Nanobody variants against a Deinococcus glyoxalase-related protein

A histidine, set in a short loop between helices, was the one aromatic residue at this site on a glyoxalase-related protein domain-containing protein from Deinococcus. The binder was a nanobody. All structures were modelled, and every statement about binding is a prediction drawn from those models, not a measurement.

Target sequence, possibly a single domain: MNSDPQSVRDVKARARAIHDELKRQGHADVAYGNCLHQVAVQDGYRNWHTYSAKLRADAGLSKVKRTA

Starting nanobody: QVQLQESGGGLVQAGGSLRLSCAASGTLSFMISEGWYRQAPGKERELVASILFGIGLKYADSVKGRFTISRDNAKNTVYLQMNSLKPEDTAVYYCAVLWLGPHPGEDLANYWGQGTQVTVSS

Here is the predicted structure of the unmutated complex.
Amino acid sequence: MNSDPQSVRDVKARARAIHDELKRQGHADVAYGNCLHQVAVQDGYRNWHTYSAKLRADAGLSKVKRTA
Amino acid sequence: QVQLQESGGGLVQAGGSLRLSCAASGTLSFMISEGWYRQAPGKERELVASILFGIGLKYADSVKGRFTISRDNAKNTVYLQMNSLKPEDTAVYYCAVLWLGPHPGEDLANYWGQGTQVTVSS
């Protein structure tokens, strides 16, 4: 089952939309991974691996709440 | 929003050359692809040339070796250099940009120019 936090799922959905539209426009040989990379770069990260790690870390922090 | 203005079309003899320009206004970042499409009478619109992710060049097989796409970032303008033109290149040429908004709630947007006629006479 998909264990990705919502933030990761949202970025993957953006990359999927790009991939689908590029294929529709005649760029049939564009890889989904290239679309993920492009979204990561546009959001200020070196690559998808780095971006997804940051999103996962942030999601873990938001799940851990401490009472003072 | 991105606004596109094409120029450079016209009538040319077979074997000649034309240079199409597509000046973009508005957002300079977040472009996924930018390129040229053409539609001849009675035919479907087809991809001619594109720049993917700012660096990946793609050409239709029918124009390889004759057409060159390029971008002048300072002018925010995309060019299509068309050499060795043939009558079958006759079509309306459209500039198009695929843009992704910077926020999760913003959708992909396609921006199209109004088109410029290229007519190649034999």
């Amino acid at each position: 089952m998909n264990s990705d936090p919502q933030s990761v799922r949202d970025v993957k959905a953006r990359a999927r939309a790009i991939h689908d539209e590029l294929k529709r426009q005649g760029h049939a040989d564009v890889a989904y991974g290239n679309c993920l990379h492009q979204v990561a770069v546009q959001d200020g990260y070196r690559n998808w691996h780095t971006y997804s790690a940051k999103l996962r870390a942030d999601a873990g922090l938001s799940k851990v709440k401490r009472t003072a | 929003q991105v606004q596109l203005q094409e120029s450079g079309g016209g009538l040319v003899q077979a074997g000649g050359s034309l240079r199409l320009s597509c000046a973009a206004s508005g957002t300079l970042s977040f472009m996924i692809s930018e390129g040229w499409y053409r539609q001849a009478p009675g035919k479907e619109r087809e991809l001619v040339a594109s720049i993917l992710f700012g660096i990946g060049l793609k050409y239709a097989d029918s124009v390889k070796g004759r057409f060159t796409i390029s971008r002048d970032n300072a002018k925010n303008t995309v060019y299509l250099q068309m050499n060795s033109l043939k009558p079958e290149d006759t079509a309306v040429y459209y500039c198009a940009v695929l843009w992704l908004g910077p926020h999760p709630g913003e959708d992909l947007a396609n921006y199209w120019g109004q088109g410029t006629q290229v007519t190649v006479s034999s």

Residues are numbered sequentially along each chain, with no antibody numbering scheme. The target's His27 shared its loop with Asp29 and Val30. One helix presented Arg14, Ala17, Ile18, Glu21, Leu22 and Gln25, and another presented Asn34, Gln38 and Gln42. All mutations were in the nanobody. Each variant was built on and compared with the template, meaning the best design up to that point.

Variant 1. S50R replaced a CDR2 serine that hydrogen-bonded to the target's His27 and lay against it. The variant was predicted to lose affinity. No reliable binding mode emerged, perhaps because arginine was too long for a position so close to the ring.

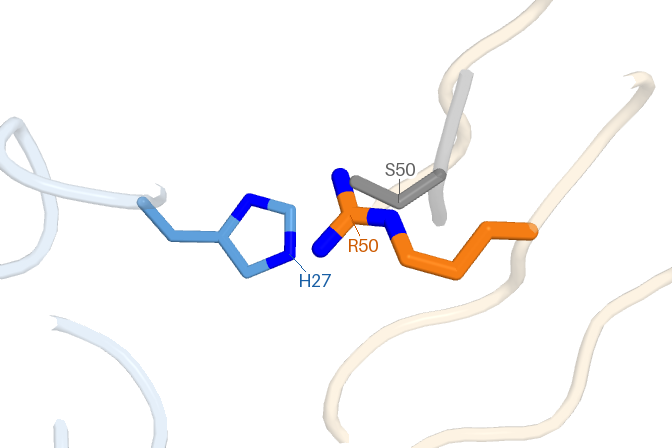
S50R beside the target's His27, with the old side chain in gray, the new one in orange and target residues in blue. These views use one predicted model apiece and draw its polar contacts as dashes; some don't hold up in repeat predictions, and the text doesn't count them.

Variant 2. N110T changed a CDR3 asparagine that hydrogen-bonded to the target's Glu21 and Gln25. This binder was expected to bind about as avidly as the template, which was retained. Threonine kept only the bond to Gln25, suggesting that the one to Glu21 added little.

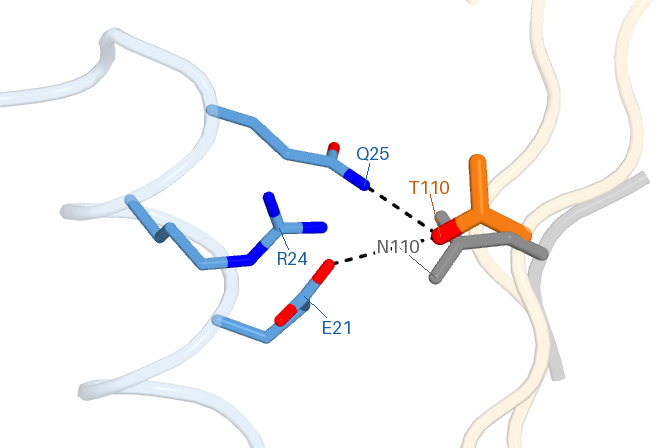
N110T with the target's Glu21, Arg24 and Gln25.

Variant 3. K58S removed a CDR2 lysine that rested on the target's His27 and formed a salt bridge with Asp29. Predicted binding was essentially unaffected, and the template stood. Serine made no lasting contact, so the lysine appeared dispensable, as salt bridges exposed to water often are.

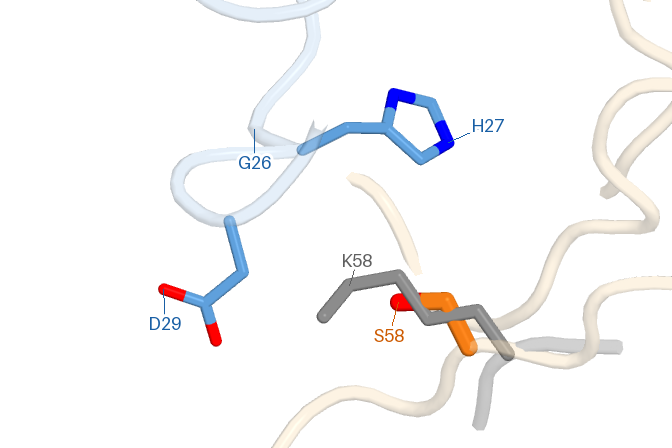
K58S with the target's Gly26, His27 and Asp29.

Variant 4. I32A shortened a CDR1 isoleucine that nestled against the target's Ile18 and Leu22. The computed effect on binding was a reduction. The complex could not be modelled with confidence. A lone methyl group probably left this hydrophobic patch poorly covered.

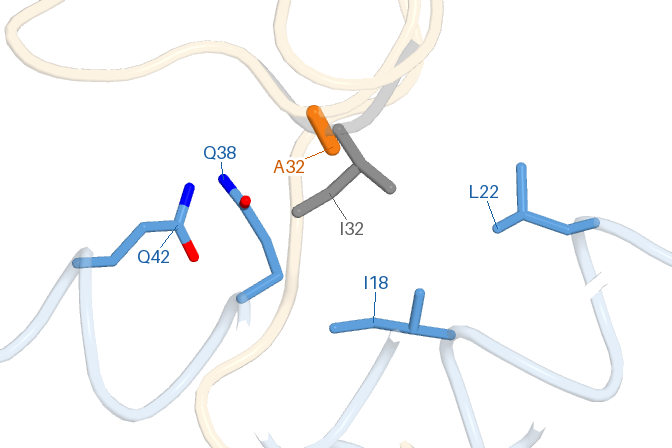
I32A overlaid on the template's pose, with the target's Ile18, Leu22, Gln38 and Gln42.

Variant 5. S50G stripped the side chain from the serine bonded to the target's His27. Relative to the template, predicted binding deteriorated, and the nanobody's placement became uncertain. With both arginine and glycine disfavored, this template seemed to need a small polar side chain here.

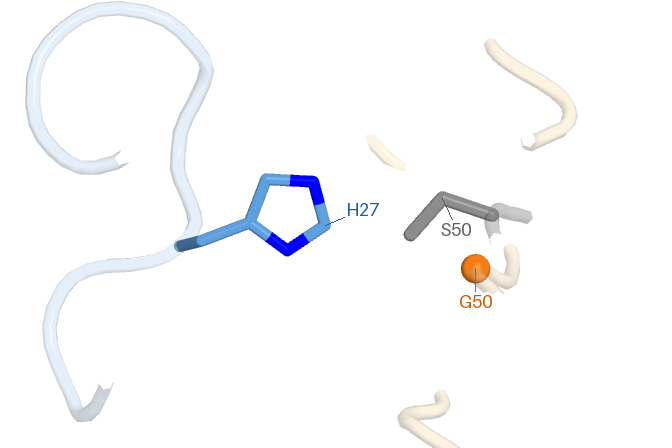
S50G beside the target's His27.

Variant 6. S33P altered a CDR1 serine that only grazed the target's Leu22 and Gln25. The variant was predicted to lose a great deal of affinity, and it gave no dependable pose. Such faint contacts could hardly explain the loss. Proline restricts the backbone and lacks an amide hydrogen, so it may have distorted the segment carrying Ile32.

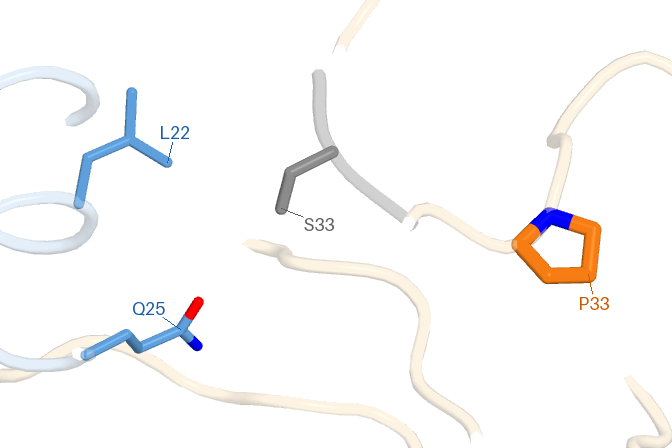
S33P overlaid on the template's pose, with the target's Leu22 and Gln25.

Variant 7. F30N+K58A+E106K changed one residue in each CDR. Phe30 had lain against the target's Gln42 and bonded to it through the backbone, Lys58 had contacted His27 and Asp29, and Glu106 had no regular partner. This binder was expected to bind more avidly and became the template. Asn30 still touched Gln42, though without the backbone bond, Ala58 merely brushed His27, and Lys106 stayed free. The nanobody's framework Tyr37 now also leaned on the target's Gln25. The contacts did not clearly explain the gain, and no single mutation could be credited.

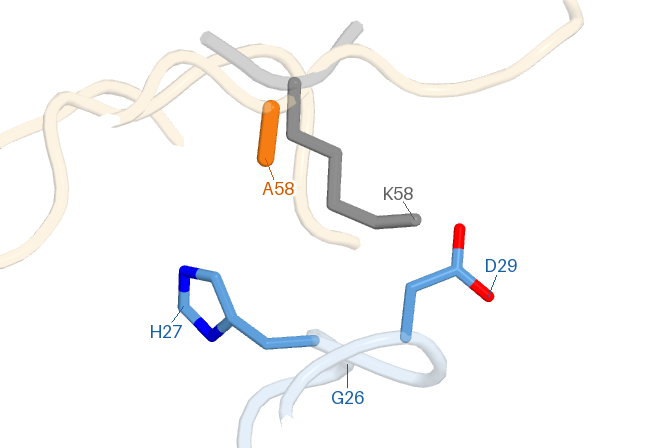
K58A with the target's Gly26, His27 and Asp29.

Variant 8. S33D+F53Y+L98R changed the serine skimming the target's Leu22 and Gln25, a CDR2 phenylalanine against Leu22, Cys35 and Gln38, and a CDR3 leucine against Glu21 and Leu22. Predicted binding was sharply diminished, with no credible complex. Together the mutations placed two charges and a hydroxyl around the target's Leu22, where shedding their water would probably be costly. Their separate shares remained unknown.

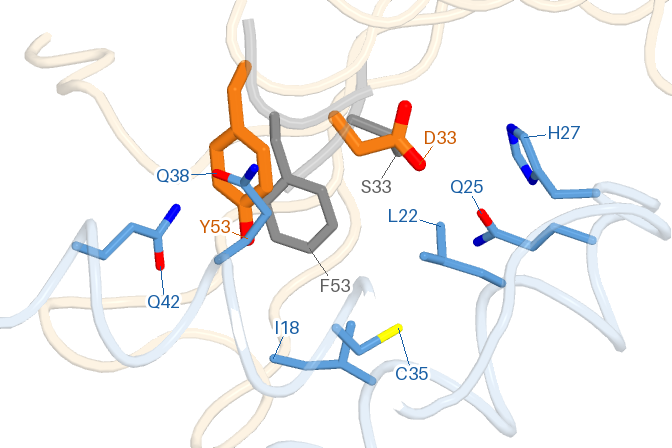
F53Y and S33D overlaid on the template's pose, with target residues including Leu22, Gln25, Cys35 and Gln38.

Variant 9. L52R replaced a CDR2 leucine that, in this template, rested on the target's His27. The computed effect on binding was an improvement, and the mutation was carried forward. Arg52 lay against His27, hydrogen-bonded to it and formed a salt bridge with Asp29. Its long stem and charged tip probably suited a ring with an acid close by. The surroundings shifted too. The nanobody's Tyr37 gained a bond to His27, and the backbones of Ile32 and Phe53 bonded to Gln38, while Ser50 let go of His27 and Ile32 lost Leu22.

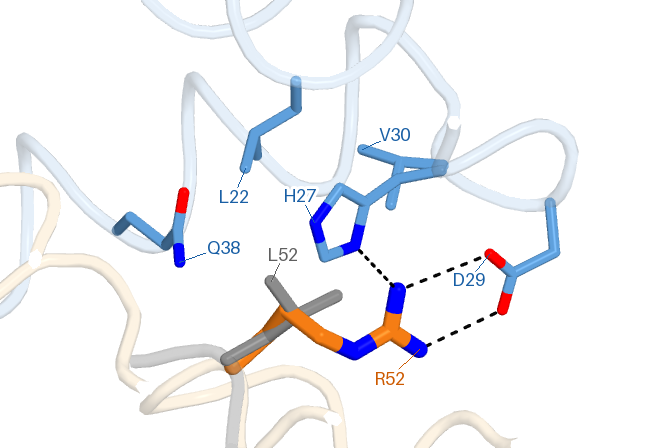
L52R with the target's Leu22, His27, Asp29, Val30 and Gln38.

Variant 10. R52T exchanged that arginine, with its hold on the target's His27 and Asp29, for threonine. Predicted binding deteriorated severely, and no trustworthy pose was found. Threonine was probably too short either to cover the ring, as leucine and arginine had, or to reach the aspartate.

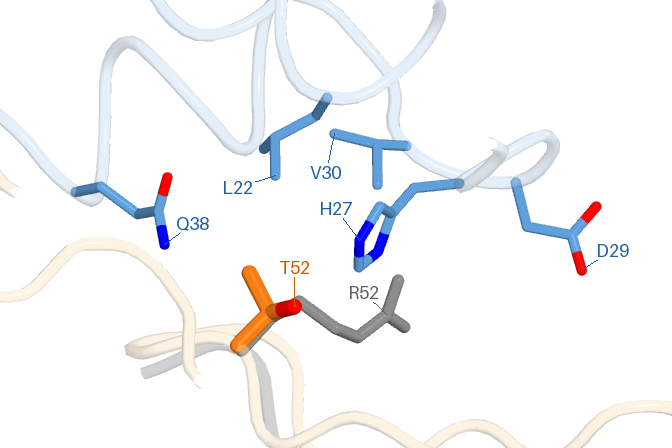
R52T with the target's Leu22, His27, Asp29, Val30 and Gln38.

Variant 11. G101D added an acidic side chain to a CDR3 glycine that had no stable target contact in this template. The variant was predicted to keep roughly the same affinity and was not adopted. Aspartate found no partner either, consistent with a side chain left in solvent.

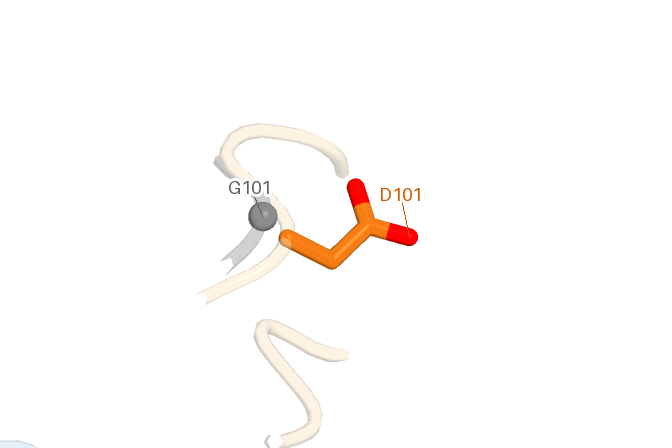
G101D, with no target residue near enough to be drawn.

Variant 12. L100T changed a CDR3 leucine that lay along the target's Arg14. This binder was expected to bind about as avidly as the template, so leucine stayed. Threonine settled against Ile18, and the nanobody's Pro104 took up contact with Arg14. The loop seemed able to trade one contact for another at little cost.

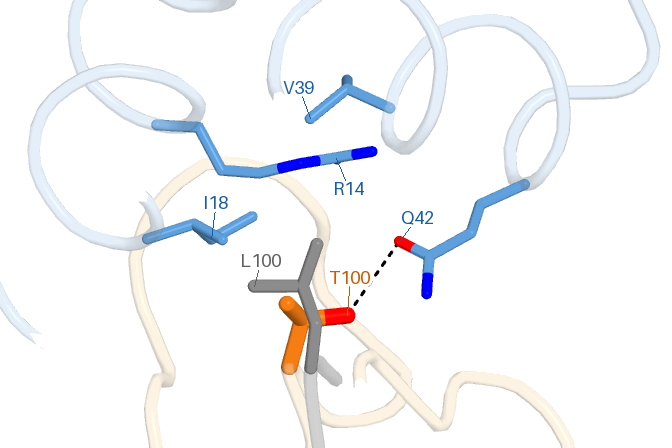
L100T with the target's Arg14, Ile18, Val39 and Gln42.

Variant 13. N30D+L98Y+G101R altered an asparagine whose backbone now bonded to the target's Gln42, the leucine against Glu21 and Leu22, and the uncontacted glycine. Predicted binding was greatly diminished, and the pose was unresolved. Tyrosine may have crowded the helix at position 98. Both variants that replaced Leu98 fared badly, but each carried other mutations that could have been responsible.

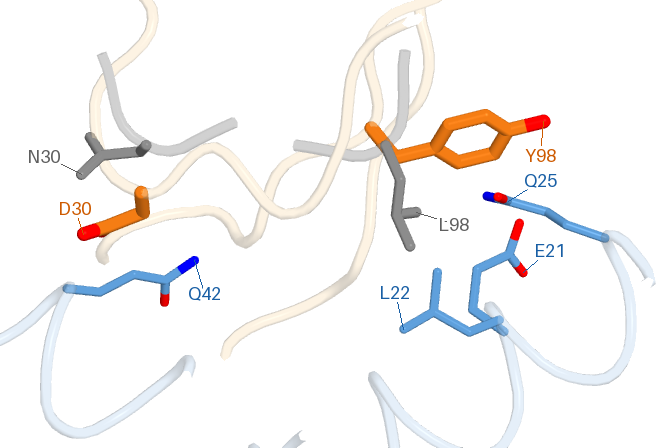
L98Y and N30D with the target's Glu21, Leu22, Gln25 and Gln42.

Variant 14. I55G removed a CDR2 isoleucine that sat against the target's Val30, Asn34 and Gln38. The computed effect on binding was a large reduction. The nanobody took a different pose, in which Gly55 had no persistent contact. The branched hydrocarbon had probably anchored CDR2 between the target's loop and the following helix.

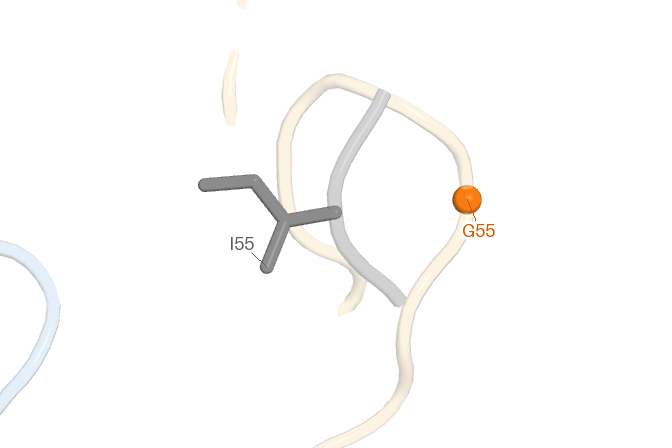
I55G with the template laid onto the variant's pose, and no target residue near enough to be drawn.

Variant 15. D107E lengthened a CDR3 aspartate that made no sustained contact with the target. Predicted binding persisted almost unchanged, and the template was kept. Glutamate was equally unengaged, as might be expected when the same charge is held clear of the interface.

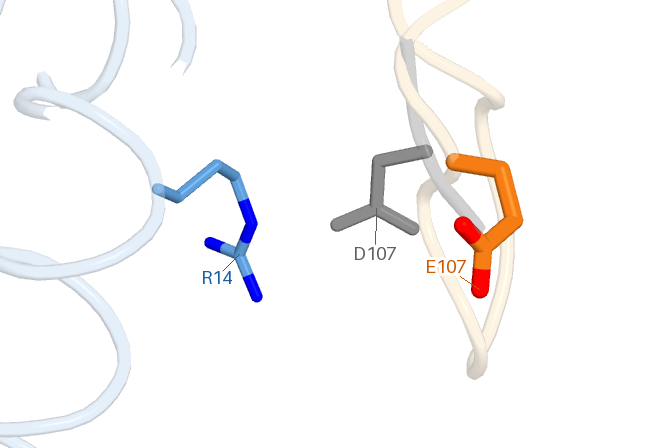
D107E with the target's Arg14.

Variant 16. N30Y put an aromatic ring back at the CDR1 position whose backbone bonded to the target's Gln42. The variant was predicted to lose affinity. Yet Tyr30 kept the bond and added side-chain contact with Gln42, and the nanobody's Leu100 gained Ile18. These contacts did not account for the decline, a reminder that touching more of the target need not help.

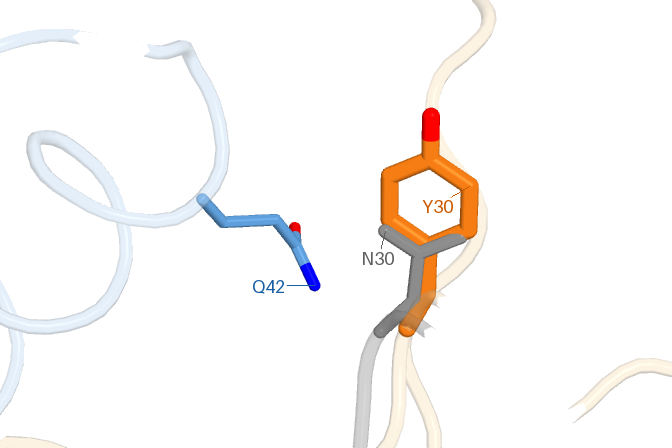
N30Y beside the target's Gln42.

Variant 17. W99L replaced a CDR3 tryptophan that had no consistent target contact. This binder was expected to bind more avidly and became the template. Leu99 had no such contact either, but the nanobody's Ile32 regained the target's Leu22, and Leu100 reached Ile18. The benefit was probably indirect, with a smaller side chain letting CDR1 and CDR3 settle onto the hydrophobic patch.

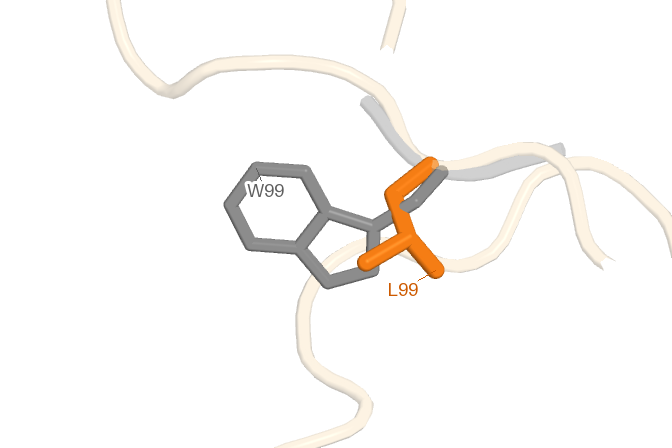
W99L, with no target residue near enough to be drawn.

Variant 18. I55G was made again, on the new template, where the isoleucine still met the target's Val30, Asn34 and Gln38. Predicted binding was once more strongly diminished, this time without any convincing pose. The closer fit around Ile18 and Leu22 apparently could not compensate for the missing side chain.

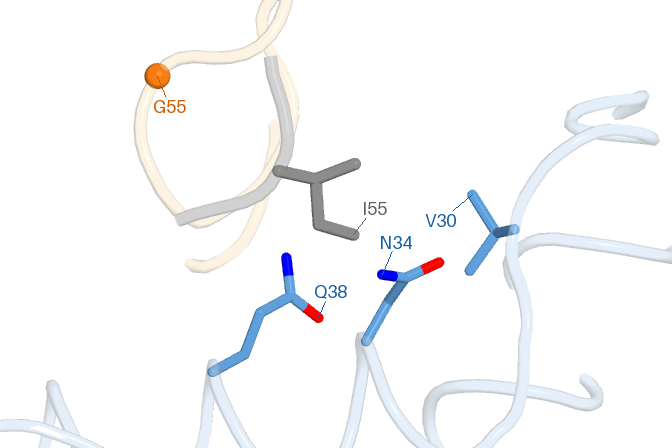
I55G overlaid on the template's pose, with the target's Val30, Asn34 and Gln38.

Variant 19. I55E substituted glutamate for the same isoleucine against the target's Val30, Asn34 and Gln38. The computed effect on binding was a steep reduction, and the model gave no assured placement. Taken with glycine, this suggested that the spot needed nonpolar bulk, which a charged side chain of similar size could not supply.

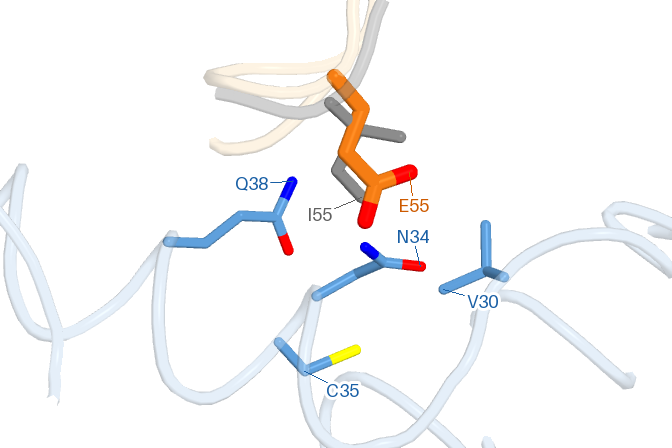
I55E overlaid on the template's pose, with the target's Val30, Asn34, Cys35 and Gln38.

The best design overall was variant 17, carrying F30N+L52R+K58A+W99L+E106K. It was predicted to bind far better than the starting nanobody, and its interface was modelled with confidence.

Final nanobody: QVQLQESGGGLVQAGGSLRLSCAASGTLSNMISEGWYRQAPGKERELVASIRFGIGLAYADSVKGRFTISRDNAKNTVYLQMNSLKPEDTAVYYCAVLLLGPHPGKDLANYWGQGTQVTVSS

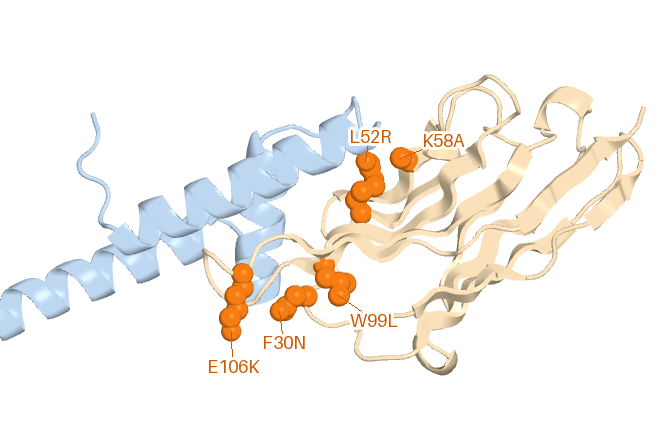
The whole final complex, with the target in pale blue, the nanobody in pale orange and the side chains that differ from the start as orange spheres.

The predictions favored a binder that covered two nonpolar areas and engaged the histidine loop. The target's Ile18 and Leu22 called for an aliphatic side chain at nanobody position 32, with Leu98, Leu100 and Leu108 extending the cover along that helix. The target's Val30, Asn34 and Gln38 called for nonpolar bulk like that of Ile55. At His27 and Asp29, the favored residue was a long, positive Arg52, supported by framework Tyr37 and Leu47 against the ring. Around these, the target's Gln38, Gln42 and Arg14 bonded to the nanobody's backbone, and Gln25 to Tyr37 and Asn110. Away from direct contact, leucine was preferred to tryptophan at 99, while the single changes tried at 58, 100, 101, 107 and 110 mattered little.

The predictions argued against shrinking the side chains at 32, 52 or 55, and against an acid at 55, proline at 33 or tyrosine at 30. Arginine and glycine were both disfavored at 50, at least while Ser50 held His27. Charged or bulkier residues around the target's Leu22 also looked best avoided, although that evidence came only from combined mutations.